# Shaping a minibinder against a YgjP-like metallopeptidase domain

The target, a YgjP-like metallopeptidase domain-containing protein from Eubacteriales: MNIVKRNVKARVVVNSSIERHPVPVLGVDYKVKIVYKNIKITELDVENKTIKISLPNKYKKMSNKEILDLAIEKMYEQIANVEIERAMEKTRIMLGFAPEEYEIAKMKTLGTCKERKITINPEIVKYNRKVIDYVVLHQYCHLKYKTHSKKFFEMLEKYQPDYKKCEEILLNI

The starting 80-residue binder: MISLEEVEEGIAYFERELAKAETPEEARRLERAVFDFIVRVLVESGGAEDYEEGEKRLYKILLQAGLFQVFEEAHQRRNS

In silico complex, binder last:
């Protein structure tokens, strides 16, 4: 138990932290830890698969769940903007064609392809880059084949011969 | 070696091109180009040993800025 006496601003609040584990990022499990400090600007430190977020004390009245949810969602969003663009560009170069449009949006699946627009879920950044590339390629294949026909899988296997390993990861096998 | 002037000119170029972007796809490609440019600057300036380290450092910077904004907005809304 903290031995901090009741105080307004003259005393340091000791050991105020919250955690969530595992938080997967690009196939690696991290611990996300939030610590309150007498600072003006949020500080971030990454060491030994721990992401430590030091927050100004003024944020202390926010709930633990709200803080962790916001931090993890923002982290996934920031990484997704970079990693999904990388995968889309790699696949466009490899195949020689592209969708008319793509977007990054939350949904219940990891990716969809409707009419010539591909949508990728930012939570895909939980997985390593090979799995991210697989999901993007899968949606590109739907630009040619609307169903999971023999030809669809022949195309998928042509460009990613080991795609079944990625499917196993996504099915949690 | 990249000079400070070259960095400033590179950033200004990308800002002008982003303002001209007509599609979300074009804007995303330009944002990736800016990302790659900054990572290269970090490596060439000695701020990172290689591209992978530079990339990790840039992710950290972007995340810290985004977290500040998200928490500040949530805090203001709670106190409004």
């Amino acid at each position: 138990m903290n031995i901090v006496k009741r105080n307004v601003k003259a005393r340091v609040v000791v050991n105020s932290s919250i955690e969530r584990h595992p938080v997967p990022v690009l196939g690696v499990d991290y611990k996300v830890k939030i610590v309150y400090k007498n600072i003006k600007i949020t500080e971030l430190d990454v060491e030994n698969k721990t992401i430590k977020i030091s927050l100004p004390n003024k944020y202390k009245k926010m709930s633990n769940k709200e803080i962790l949810d916001l931090a993890i969602e923002k982290m996934y969003e920031q990484i997704a903007n970079v990693e999904i663009e990388r995968a889309m560009e790699k696949t466009r170069i490899m195949l020689g064609f592209a969708p008319e449009e793509y977007e990054i949006a939350k949904m219940k699946t990891l990716g969809t392809c409707k009419e010539r627009k591909i949508t990728i879920n930012p939570e895909i950044v939980k997985y390593n880059r090979k799995v991210i590339d697989y999901v993007v390629l899968h949606q590109y294949c739907h630009l040619k084949y609307k169903t999971h026909s023999k030809k669809f899988f022949e195309m998928l296997e042509k460009y990613q011969p080991d795609y079944k390993k990625c499917e196993e990861i996504l099915l949690n096998i | 070696m990249i000079s400070l002037e070259e960095v400033e000119e590179g950033i200004a170029y990308f800002e002008r091109e982003l303002a001209k972007a007509e599609t979300p796809e074009e804007a995303r490609r330009l944002e990736r180009a800016v990302f790659d440019f900054i990572v290269r600057v970090l490596v060439e300036s000695g701020g990172a040993e290689d591209y992978e380290e530079g990339e990790k450092r840039l992710y950290k910077i972007l995340l810290q800025a985004g977290l500040f904004q998200v928490f500040e907005e949530a805090h203001q809304r709670r106190n409004s």

The binder's third helix lies along a largely hydrophobic target surface that includes L44, L55, Y59, I67 and A71. Its second helix faces target V82 and the charged E85, R86 and E89. Every structure and binding change here is a computational prediction, not an observation.

Substitutions are always in the binder, and the residues they touch are the target's.

## Step 1

Q: Binder F71, in helix 3, packs against target L55, Y59, I67, L70 and A71. How does F71L alter recognition?

A: Predicted recognition improves, and F71L is kept. Leucine holds Y59, I67 and L70 but gives up the other two, so its contacts do not explain the gain.

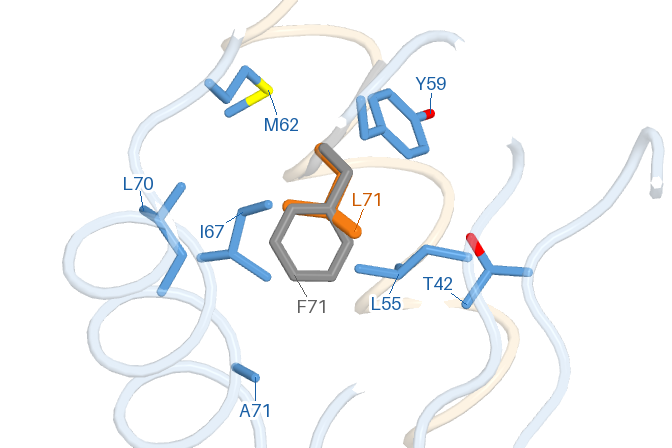
F71L among target L55, Y59, I67, L70 and A71, with the old side chain gray, the new one orange and target residues blue. Dashes in these pictures mark polar contacts in a single prediction; the description keeps to bonds found in a majority of the models.

## Step 2

Q: In helix 2, R32 touches target E85, R86 and E89, and F35 touches V82. In helix 3, E55 pairs with target R129 but sits near E83. Is binding better or worse with R32G, F35Y and E55F?

A: Better, by prediction, and all three are kept. G32 and F55 make no steady contact, while Y35 adds N81 and a hydrogen bond to E85. Binder E31 now engages target K74 and Q78. These polar contacts may help, but no single substitution can take the credit.

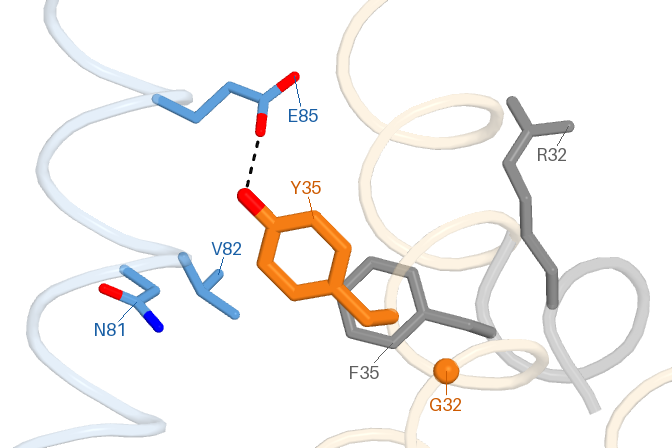
F35Y and R32G near target N81, V82 and E85, with the old binder laid onto the new pose.

## Step 3

Q: L71 touches target Y59, I67 and L70. Is restoring phenylalanine, L71F, a gain, a loss or neutral?

A: Neutral in the model, so leucine stays. The ring also reaches L55, M62 and A71, yet this patch apparently accepts either hydrophobic residue.

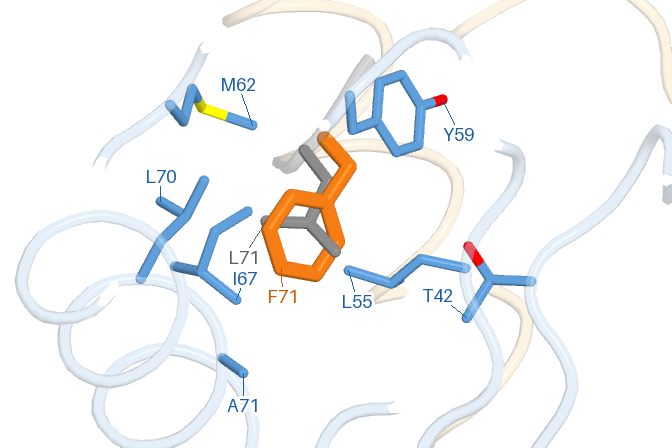
L71F among target L55, Y59, M62, I67, L70 and A71.

## Step 4

Q: Along helix 3, Q64 meets target E43 and L44, V70 meets L70 and K74, and H75 meets K58 and Y59. Should Q64H, V70I and H75M enhance or reduce affinity?

A: Neither is expected, and none is kept. H64 hydrogen-bonds to the backbone of T42 instead of L44, I70 keeps valine's partners, and M75 adds M62. The replacements probably do much the same jobs.

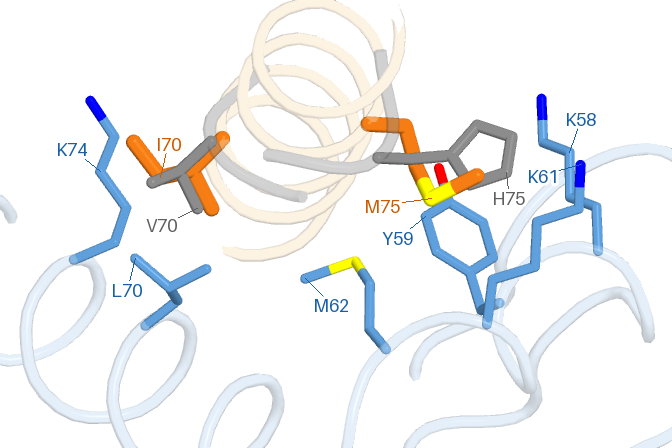
H75M and V70I beside target K58, Y59, M62, L70 and K74.

## Step 5

Q: L18 and A19, in helix 1, graze target I41. E31 forms a salt bridge with K74 and a hydrogen bond with Q78. Can L18M, A19L and E31N out-bind the best design so far?

A: No, the variant is predicted to fall far short. None of the new residues holds a steady contact. Asparagine is shorter than glutamate and uncharged, making the lost salt bridge a likely cause.

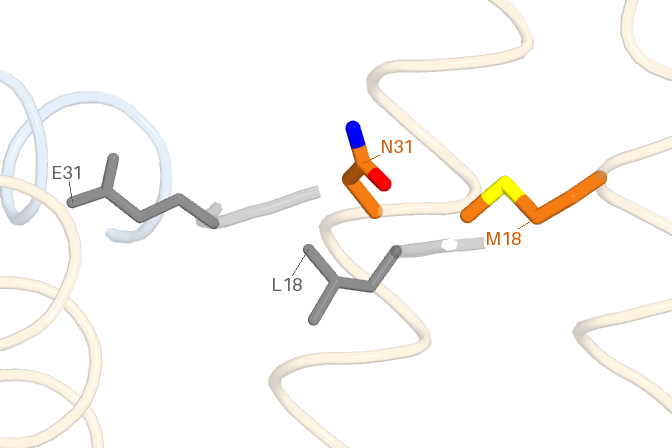
E31N and L18M, with the old binder laid onto the new pose and no target residue near enough to draw.

## Step 6

Q: Binder A74, in helix 3, lightly brushes target M62, E66 and L70. Could A74L, with L18M and A19L at the edge of I41, weaken the interaction?

A: Unlikely; modelled binding stays similar, and nothing is kept. L74 rests on M62, while the other two still only graze I41. Their being tolerated here points toward E31N as the trouble in step 5.

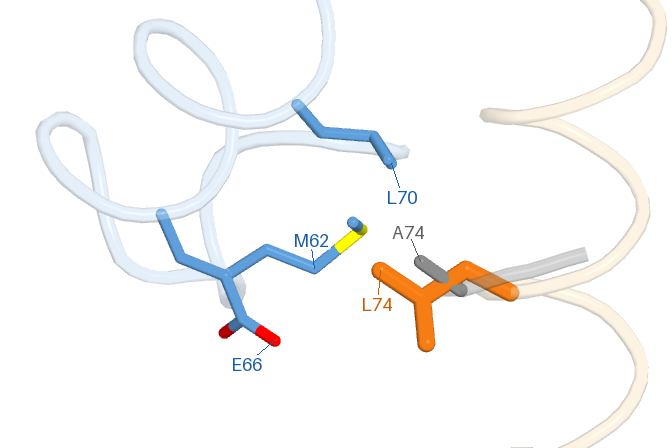
A74L beside target M62, E66 and L70.

## Step 7

Q: L18 skims target I41, E31 holds K74 and Q78, and Y35 covers N81, V82 and E85. How do L18F, E31G and Y35V alter recognition?

A: Predicted recognition worsens sharply. No reliable pose emerges, so new contacts cannot be read. Removing two polar side chains may leave helix 2 unanchored.

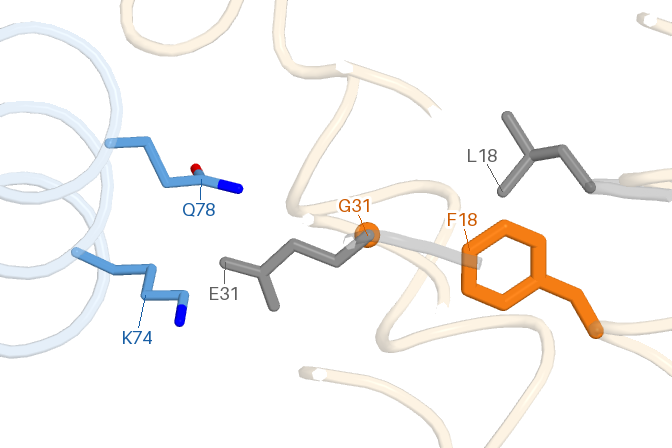
L18F and E31G with target K74 and Q78, the variant laid onto the earlier design's pose.

## Step 8

Q: A19 and the loop residue A21 graze target I41, while G66, in helix 3, just reaches K74 and Q78. Do A19K, A21L and G66A leave binding better or worse?

A: Far worse, the model predicts. K19 and L21 find no steady partner, A66 presses on Q78, and binder E31 loses K74 and Q78. The added methyl group may crowd that spot.

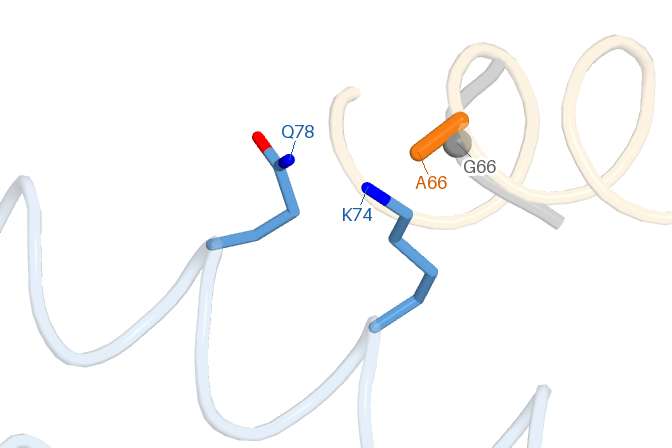
G66A beside target K74 and Q78.

## Step 9

Q: Y35 hydrogen-bonds to target E85, Q64 packs on E43 and L44, and G66 lies by Q78. Are Y35K, Q64E and G66A together a gain, a loss or neutral?

A: A large predicted loss, with a shifted pose. K35 touches only V82, and E64 keeps L44 but leaves the like-charged E43. Again A66 meets Q78 and binder E31 loses its partners, which casts suspicion on G66A without isolating it.

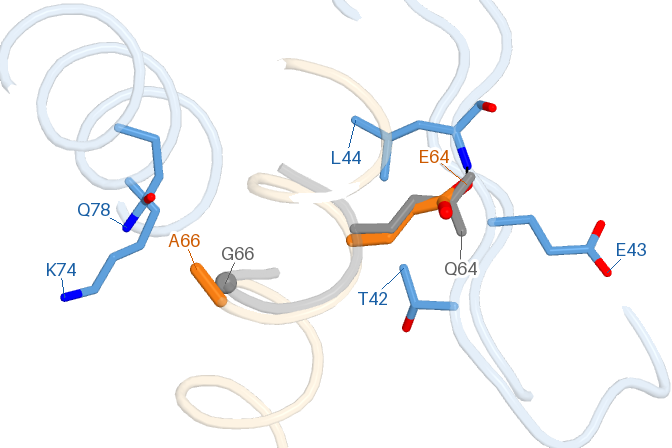
Q64E and G66A near target T42, E43, L44, K74 and Q78.

## Step 10

Q: E31 pairs with target K74. In helix 3, Q69 hydrogen-bonds to that same lysine and L62 packs on Q78. Should E31Q, L62N and Q69R enhance or reduce affinity?

A: They are expected to reduce it greatly. N62 keeps Q78, but Q31 and R69 have no steady contact. Removing a negative charge and adding a positive one plausibly makes K74 a poor neighbour.

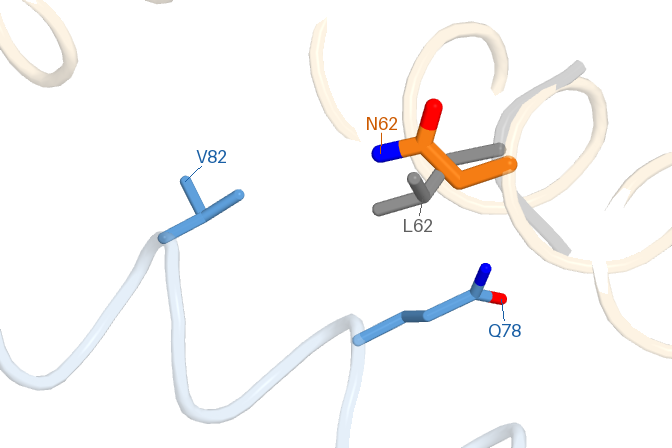
L62N beside target Q78 and V82.

## Step 11

Q: Y35 meets target N81, V82 and E85; L71 meets Y59, I67 and L70; H75 meets K58 and Y59. Can Y35K, L71F and H75M out-bind the best design so far?

A: Yes, by prediction, and all three carry forward. K35 forms a salt bridge with E85, F71 adds L55, M62 and A71, and M75 lies on Y59 and K61. Charge pairing and broader packing may cooperate, though each substitution appeared earlier in a variant that brought no gain.

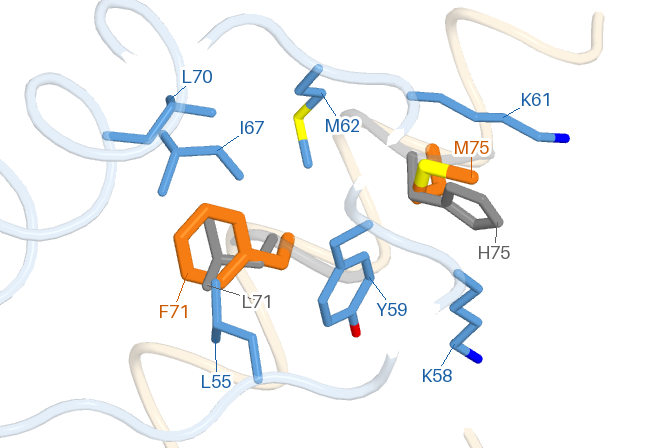
L71F and H75M near target L55, K58, Y59, K61, M62, I67 and L70.

## Step 12

Q: K35 pairs with target E85, V43 in helix 2 touches R86 and E89, and V70 touches K74. Could K35R, V43L and V70Q weaken the interaction?

A: Probably not; computed binding is similar, and none is adopted. R35 preserves the salt bridge, L43 adds K90, and Q70 adds L70. Either positive side chain seems to suit E85.

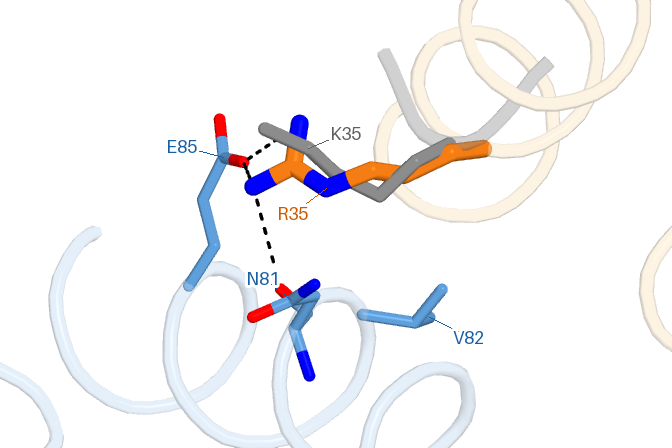
K35R beside target N81, V82 and E85.

## Step 13

Q: V39, in helix 2, rests on target V82 and E85. K60, in helix 3, packs on L44 and pairs with D45, and F71 fills its hydrophobic patch. How do V39L, K60R and F71D alter recognition?

A: Predicted recognition worsens. L39 trades V82 for R86, and R60 loses D45 but hydrogen-bonds to the L44 backbone. D71 hydrogen-bonds to T42 and keeps only Y59 of its former partners. A small charged group is probably ill suited to this oily surface.

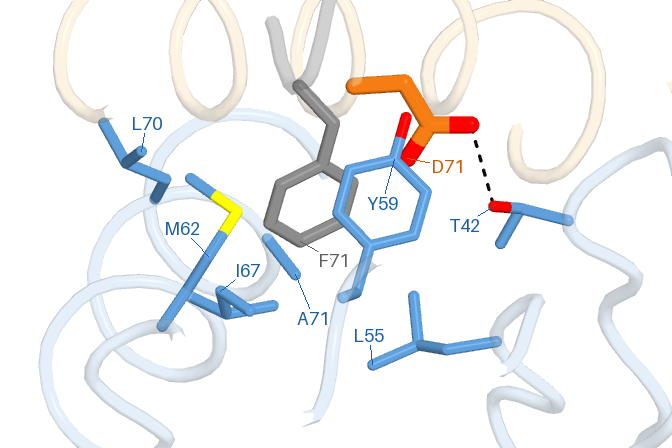
F71D among target T42, L55, Y59, M62, I67, L70 and A71.

## Step 14

Q: L18 and A19 skim target I41, and L42, in helix 2, lies against R86. Is binding better or worse with L18W, A19R and L42K?

A: Neither; predicted binding is about equal, and the design stands. W18 packs on I41, which R19 only brushes. K42 adds V82 and a salt bridge with E83, perhaps offset by repulsion from nearby R129.

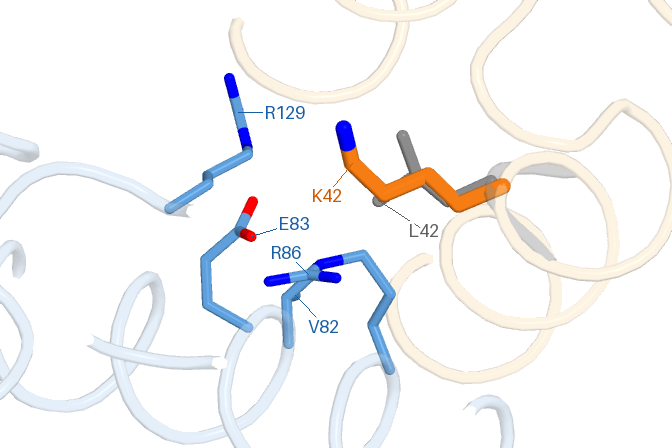
L42K among target V82, E83, R86 and R129.

## Step 15

Q: L18 grazes target I41, K35 pairs with E85, and L62 packs on Q78. Are L18M, K35N and L62N a gain, a loss or neutral?

A: A large loss in the model. M18 has no steady contact, N35 scarcely reaches V82, and N62 retains only its backbone hydrogen bond to Q78. Binder E31 also loses K74, so helix 2 probably suffers from losing both salt bridges.

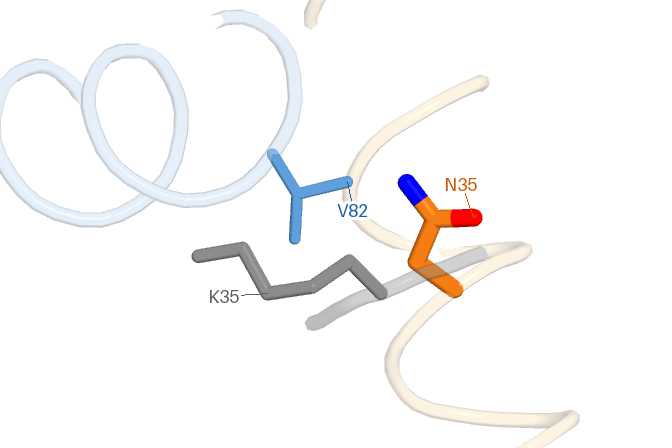
K35N beside target V82, with the old binder laid onto the new pose.

## What this target wants

The best design comes from step 11 and is predicted to bind far better than the start, with a confidently modelled interface. Its net substitutions are R32G, F35K, E55F and H75M.

Its sequence: MISLEEVEEGIAYFERELAKAETPEEARRLEGAVKDFIVRVLVESGGAEDYEEGFKRLYKILLQAGLFQVFEEAMQRRNS

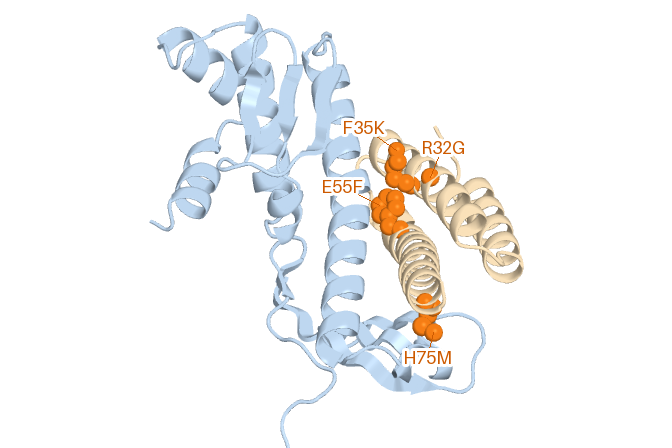
The final complex, target pale blue and binder pale orange, with side chains that differ from the start as orange spheres.

On helix 3, the predictions favor hydrophobic packing: phenylalanine or leucine at binder position 71 against target Y59, I67 and L70, supported by binder L63, L67 and M75. Around these, binder K60, E72 and R78 pair with target D45, K58 and E66.

On helix 2, they favor glutamate at 31 for target K74, and a long side chain at 35 that reaches target E85: lysine, arginine or tyrosine. Extra bulk at binder 18 and 19 brings no predicted gain.

The predictions argue against neutralising binder E31, shortening residue 35, putting aspartate at 71, or replacing G66 or L62 beside target Q78. Each of these warnings is an inference from substitutions made in combination.